The starting design is a 93-residue minibinder that lays two helices across a largely helical face of its target, the archaeal large ribosomal subunit protein eL31. The structures are computed, and every change in binding is a prediction, not a measurement.

Target sequence: MAEERIYTIPLRDVKENVPSSKRAAKAIRYIKKFVAKHMKNENVKLSESVNEKVWERGIKKIPSKVRVRVKTQEDGSVSVEMAE

Starting design: SKLAQFLKDYMEVLEIMREFMQAVPTGVQQDIDEIENIKKEAKKKGKKLSKKDLKRIKELKKQIKLRPKRGVITYKPMEANLKQLTKEFIASQ

Modelled complex:
Amino acid sequence: MAEERIYTIPLRDVKENVPSSKRAAKAIRYIKKFVAKHMKNENVKLSESVNEKVWERGIKKIPSKVRVRVKTQEDGSVSVEMAE
Amino acid sequence: SKLAQFLKDYMEVLEIMREFMQAVPTGVQQDIDEIENIKKEAKKKGKKLSKKDLKRIKELKKQIKLRPKRGVITYKPMEANLKQLTKEFIASQ
């Protein structure tokens, strides 16, 4: 059985410290880093649902947090989906 | 330099776009694999699919249909990001 975990990832540091035109892209990288660190696995694959959530209000208005479901797949990759 | 920073930022968005081009087929295959695993585990135990299993399979089948549509929708704001970065770079010259 694949291990499944749920994380709530705050994005306030990105909102406060990143210029608006770079904010969405940096949020994506922040989420990847967060999951890689906590799962101890650099092979992190974000789903289309996560990408949709980050960009849904345009490039400048990212969500304050994302709640994600994380699974280690049989090929050793870590998949990340929106929990909702 | 302004050019070097622009190229770095532009390439970062392009790399994210490339990764998401793969996310849709990868997610679809993972959903298919989960459905098959649920069926395999029930068969292994000699049991019918539970109410929870049937609900999960229904959700996965719905998700398989939706993933490509989400992928198409999400491409637009990433393209807009590339355009905005280019616009800011041009304005800075």
């Amino acid at each position: 059985m694949a291990e499944e975990r749920i994380y709530t990832i705050p994005l306030r540091d990105v909102k406060e410290n990143v210029p608006s035109s770079k904010r969405a892209a940096k949020a994506i990288r922040y989420i990847k880093k967060f999951v890689a660190k906590h799962m101890k696995n650099e092979n992190v694959k974000l789903s289309e649902s996560v990408n949709e959530k980050v960009w849904e209000r345009g490039i400048k208005k990212i969500p304050s947090k994302v709640r994600v479901r994380v699974k280690t797949q049989e090929d050793g990759s870590v998949s990340v989906e929106m929990a909702e | 330099s302004k050019l070097a920073q622009f190229l770095k930022d532009y390439m970062e968005v392009l790399e994210i776009m490339r990764e998401f081009m793969q996310a849709v087929p990868t997610g679809v295959q993972q959903d298919i694999d989960e459905i098959e695993n649920i069926k395999k585990e029930a068969k292994k135990k000699g049991k019918k699919l539970s109410k929870k299993d049937l609900k999960r399979i229904k959700e996965l089948k719905k998700q398989i249909k939706l993933r490509p549509k989400r992928g198409v929708i999400t491409y637009k704001p990433m393209e807009a990001n590339l355009k905005q970065l280019t616009k800011e770079f041009i304005a800075s010259q």

On the binder's first helix, Asp9, Glu12 and Glu19 form salt bridges with target Lys22, Lys26, Arg29 and Lys32, while Ile16, Phe20, Ala23 and Val24 supply packing. On the second, Arg67 and Arg70 pair with an acidic patch that includes target Glu48 and Glu52, and Pro77 and Met78 rest on target Trp55. Each candidate is compared with its parent, the best design up to that point.

Changing binder Met78 to Trp is predicted to make binding much worse. Methionine rests on target Trp55; tryptophan also reaches target Ala25 and Ile28 and hydrogen-bonds to Asn51. However, the salt bridges from binder Glu19 to target Lys32 and binder Arg67 to target Glu81 disappear, as does the packing of binder Ala23. The rigid ring may gain its contacts by shifting the helices.

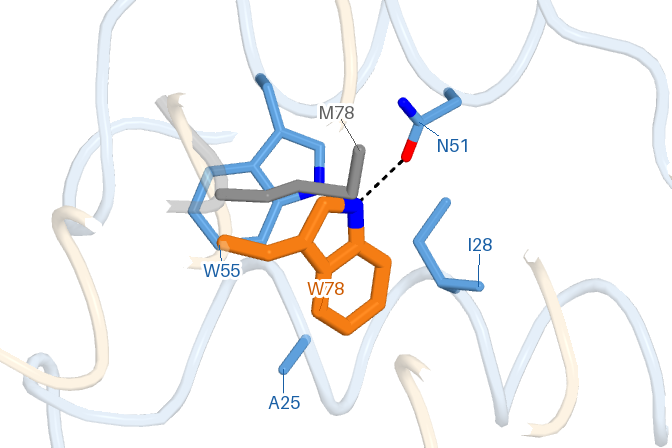
Met78 to Trp beside target Ala25, Ile28, Asn51 and Trp55, with the old side chain gray, the new one orange and target residues blue. The close-ups each come from a single predicted structure, whose polar contacts are dashed; the text goes by what most predictions agree on, which may be fewer bonds.

The candidate combining Lys40 to Ala with Glu79 to Met is predicted to bind more strongly, and becomes the parent. Neither binder position touches the target steadily, before or after, so contacts do not explain the gain. Both new residues suit helices and might steady the fold, but neither can be credited alone.

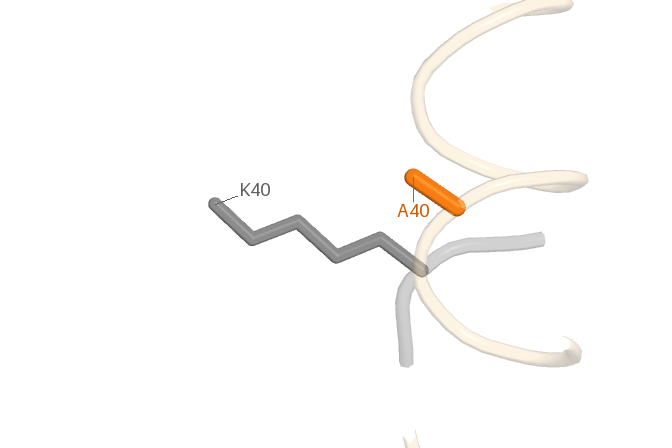
Lys40 to Ala, with no target residue near enough to draw.

Relative to this parent, Met78 to Leu weakens the predicted interaction. Both binder side chains pack against target Trp55, so the contacts offer no clear cause. With tryptophan also disfavored, a plausible reading is that flexible, unbranched methionine fits this surface better than either replacement.

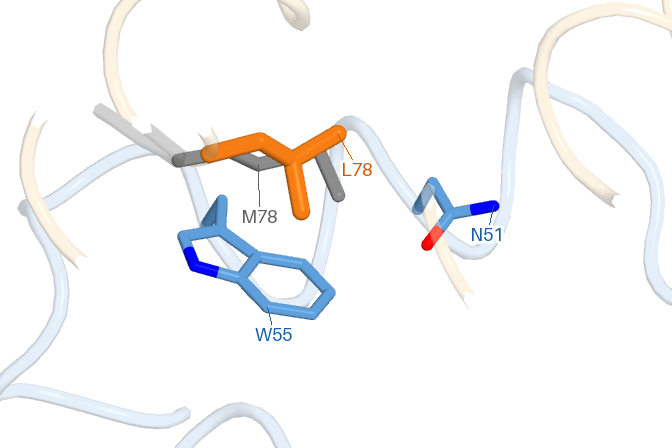
Met78 to Leu beside target Asn51 and Trp55.

Ala23 to Leu renders the modelled binder far less sticky toward the target. Alanine sits against target Ser47. Leucine touches both Ser47 and Glu48, but neighboring binder Val24 loses its hold on Glu48. The helix probably passes too close to the target here to accommodate a larger group.

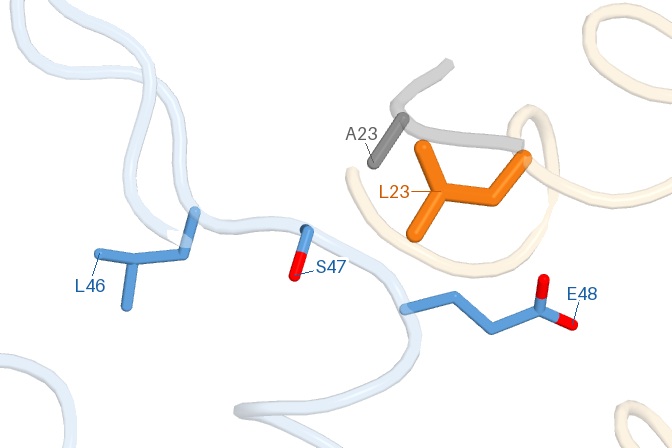
Ala23 to Leu beside target Leu46, Ser47 and Glu48.

With Thr74 to Glu, the computed strength of binding shrinks. Threonine packs on target Asn51 and Trp55. Glutamate hydrogen-bonds to Asn51, and binder Phe20 gains packing, but position 74 leaves Trp55 and lies against target Glu48 and Glu52. Repulsion from nearby Glu52 likely outweighs the additions.

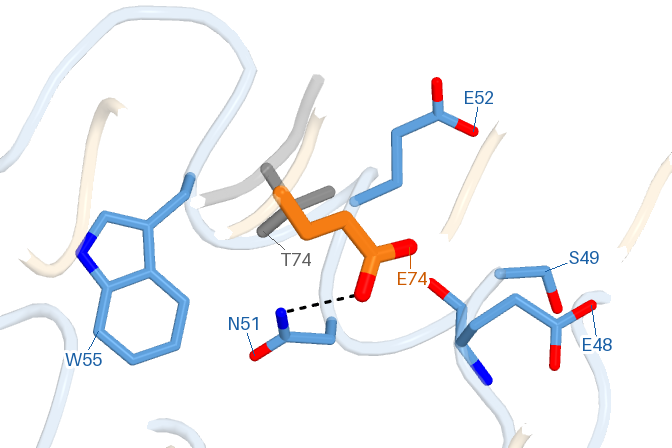
Thr74 to Glu beside target Glu48, Ser49, Asn51, Glu52 and Trp55.

For Ile16 to Leu, the prediction is essentially no change in affinity, and the parent stays. Either isomer covers target Ala25 and Ile28, while binder Glu12 shifts its packing from Ala25 to Arg29. This nonpolar patch appears indifferent to where the side chain branches.

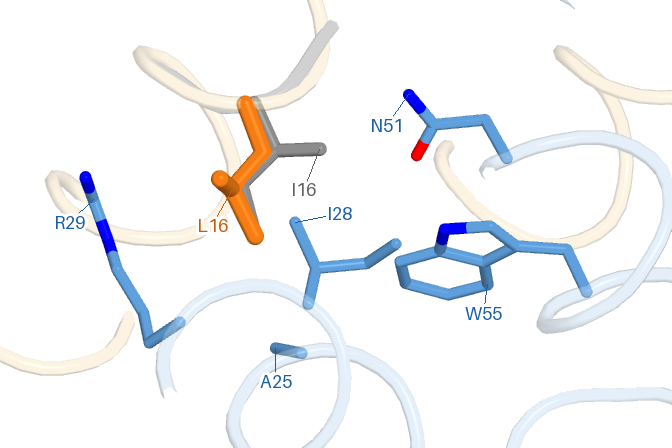
Ile16 to Leu beside target Ala25, Ile28, Arg29, Asn51 and Trp55.

Substituting Pro77 with Lys is expected to make the design bind better, and this candidate becomes the parent. Lysine preserves the packing on target Trp55 and adds a hydrogen bond to the backbone of target Glu56, although binder Arg70 stops packing on Glu52. Its long chain can lie along the ring while its amine reaches a polar partner. Removing a proline may also relieve strain in the helix.

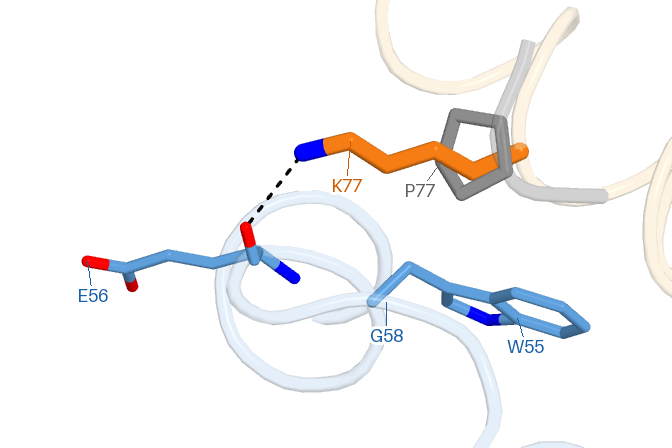
Pro77 to Lys beside target Trp55, Glu56 and Gly58.

The candidate with Ala23 to Met and Gly27 to Tyr is predicted to bind less strongly. Where glycine hardly met the target, tyrosine packs on target Ser47, Glu48 and Glu81 and hydrogen-bonds to the last. Methionine, however, only grazes the surface that alanine sat against. Crowding at binder position 23 would fit the leucine result, but the two effects cannot be separated.

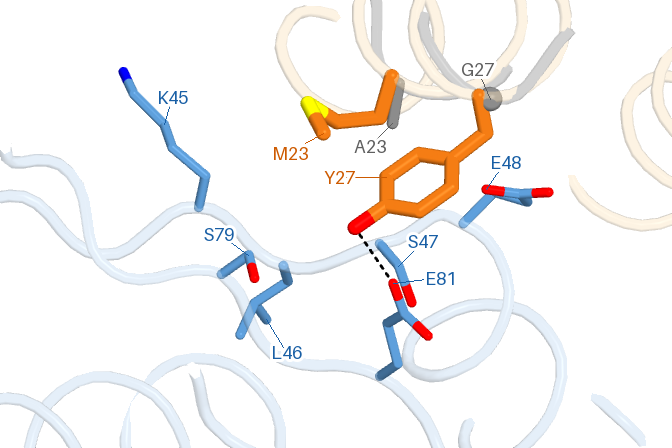
Gly27 to Tyr and Ala23 to Met beside target Lys45, Leu46, Ser47, Glu48, Ser79 and Glu81.

Together, Ala23 to Phe and Met78 to Arg make the predicted interaction far weaker. The complex cannot be modelled with confidence, so no new contacts can be assigned. The candidate enlarges the residue facing target Ser47 and Glu48 and puts a charge in place of the methionine on Asn51 and Trp55; either could be responsible.

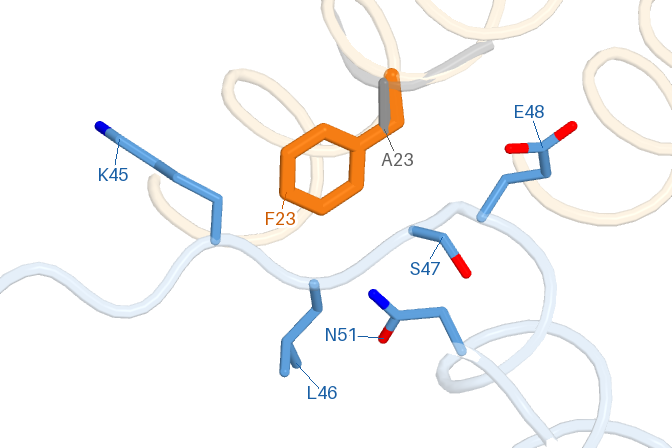
Ala23 to Phe, laid onto the parent's pose, beside target Lys45, Leu46, Ser47, Glu48 and Asn51.

Ala23 to Ile with Thr74 to Tyr leaves the binder much less sticky in the prediction. Isoleucine keeps alanine's partners, and tyrosine adds target Glu56 to threonine's Glu52 and Trp55. Yet binder Phe20, Val24 and Met78 lose packing on target Glu52, Glu48 and Asn51, respectively. Added bulk at either site may prop the surfaces apart.

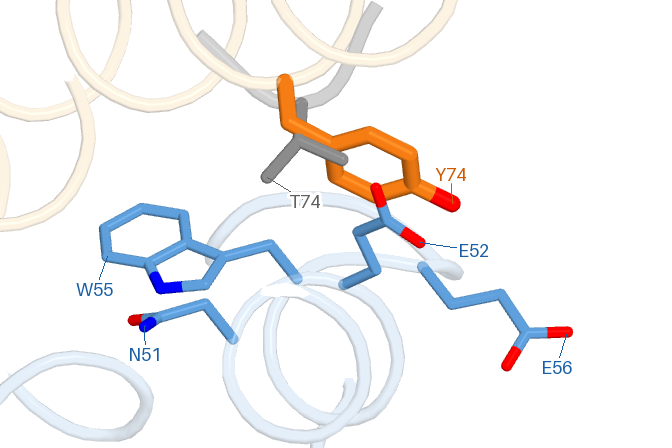
Thr74 to Tyr beside target Asn51, Glu52, Trp55 and Glu56.

With binder Ile32 to Lys and binder Lys55 to Ala, the expected strength of binding persists. Neither position has a lasting target contact in either design, consistent with the neutral result. The pair is not carried forward.

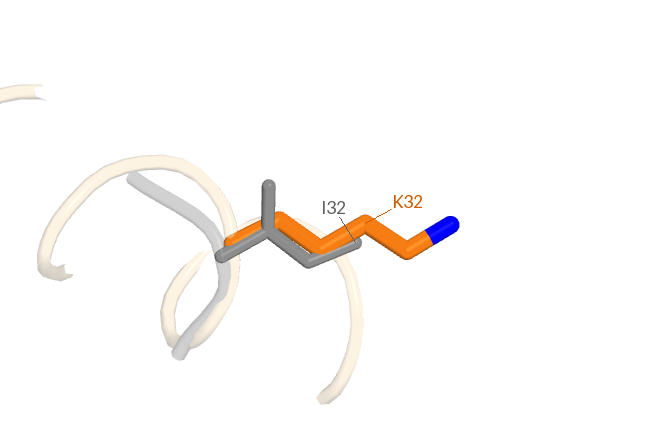
Binder Ile32 to Lys, with no target residue within drawing range.

For Glu19 to Asp with Arg67 to His, computed affinity is about unchanged, and the parent stays. The shorter acid still pairs with target Lys32. Histidine replaces arginine's salt bridge to target Glu48 with a hydrogen bond, and binder Arg70 gains a bridge to Glu48. That may compensate, even though binder Val24 loses its packing there.

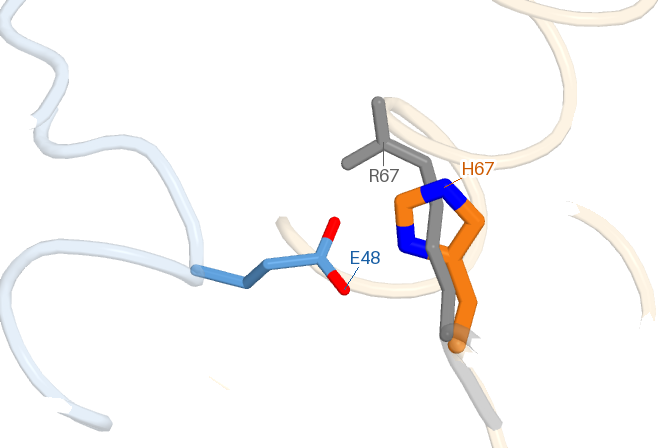
Arg67 to His beside target Glu48.

Changing both Arg67 and Arg70 to Lys is predicted to make no real difference to binding, and is not retained. The lysines maintain the salt bridges to target Glu48 and Glu52, respectively. The acidic patch seems to accept either kind of positive group.

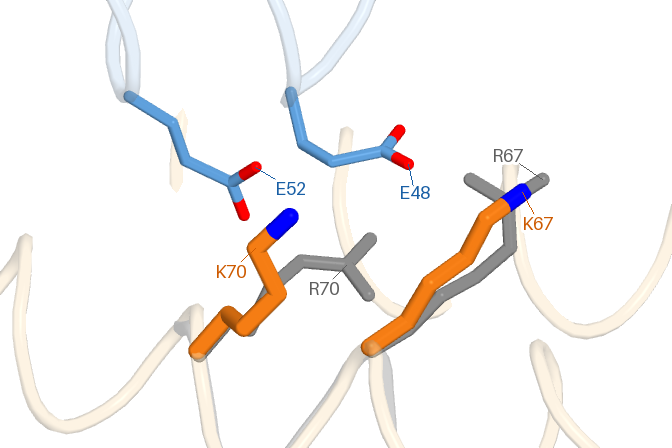
Arg67 to Lys and Arg70 to Lys beside target Glu48 and Glu52.

The candidate carrying Arg67 to Glu and Leu85 to Asp is expected to bind less strongly. Glutamate gives up the salt bridge to target Glu48 and scarcely reaches it. Aspartate trades packing on target Ser21 for a bridge to Lys22, and contacts shift along both binder helices. Reversing the charge beside Glu48 is a plausible cause, though the lost leucine may contribute.

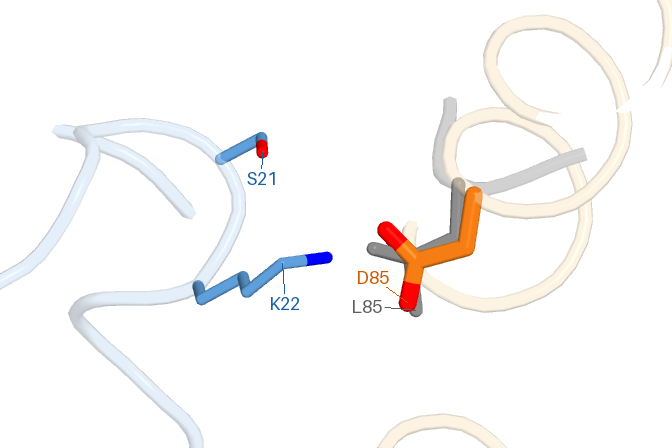
Leu85 to Asp beside target Ser21 and Lys22.

Relative to the parent, Gly71 to Tyr makes the modelled interaction weaker. Glycine only brushes target Glu52, whereas tyrosine packs on Glu48 and Glu52 and hydrogen-bonds to Glu48. Binder Val24 loses contact with Glu48, suggesting that the ring disturbs an existing fit.

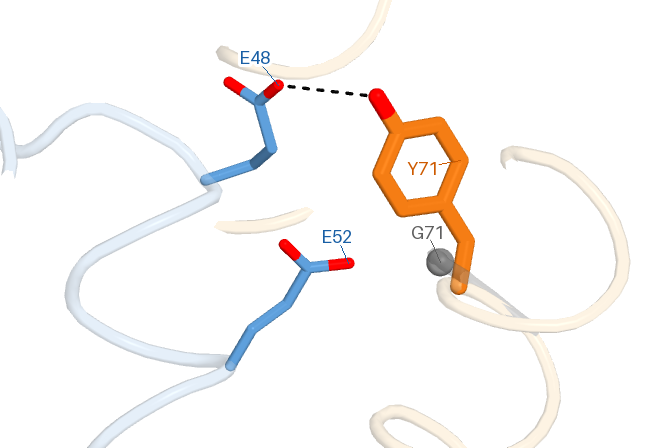
Gly71 to Tyr beside target Glu48 and Glu52.

Glu12 to Asp renders the binder about as sticky as before in the prediction, so the parent stays. Glutamate packs on target Ala25 and Lys26 and pairs with the latter; aspartate pairs with Arg29 instead, and binder Lys8 comes close to that like-charged arginine. One salt bridge apparently stands in for another.

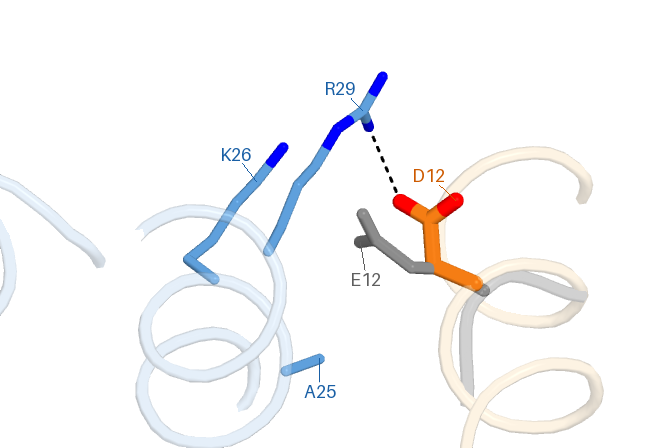
Glu12 to Asp beside target Ala25, Lys26 and Arg29.

With Glu12 to Tyr, predicted binding strength holds, and the substitution is not kept. The salt bridge to target Lys26 goes, but tyrosine packs on Ala25 and Arg29 and hydrogen-bonds to the Arg29 backbone. Charge therefore seems dispensable at this binder position when other contacts replace it.

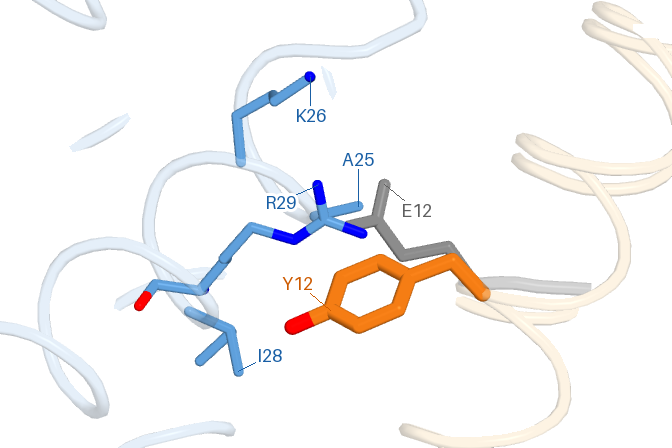
Glu12 to Tyr beside target Ala25, Lys26, Ile28 and Arg29.

The best design overall carries Lys40 to Ala, Pro77 to Lys and Glu79 to Met. It is predicted to bind far better than the starting design, with a confidently modelled interface.

Final design: SKLAQFLKDYMEVLEIMREFMQAVPTGVQQDIDEIENIKAEAKKKGKKLSKKDLKRIKELKKQIKLRPKRGVITYKKMMANLKQLTKEFIASQ

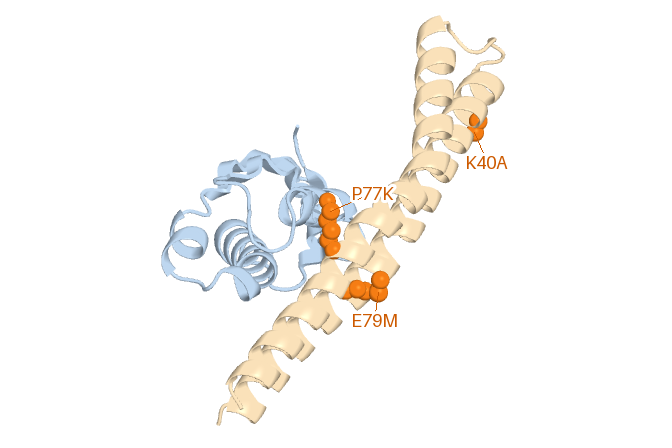
The final complex, with the target pale blue, the binder pale orange and side chains that differ from the start as orange spheres.

The predictions favor a binder that covers target Trp55 with methionine at position 78, threonine at 74 and lysine at 77, the last also reaching the Glu56 backbone. Target Ala25 and Ile28 suit isoleucine or leucine at binder position 16. Target Glu48 and Glu52 suit arginine or lysine at 67 and 70, with histidine tolerated at 67 alongside Asp19. Acidic binder residues at 9, 12 and 19 meet the target's lysines, although 12 also accepts tyrosine. Binder Phe20, Val24, Asn81, Gln84, Leu85 and Glu88 complete the modelled interface but are not tested individually.

The predictions also favor keeping binder Ala23 and Gly71 small. The changes to avoid are bulk at those positions, leucine or tryptophan at 78, and negative charge facing the acidic patch, at 74 and probably 67. Against this target, extra contacts from a larger side chain often accompany weaker predicted binding when neighboring residues lose theirs.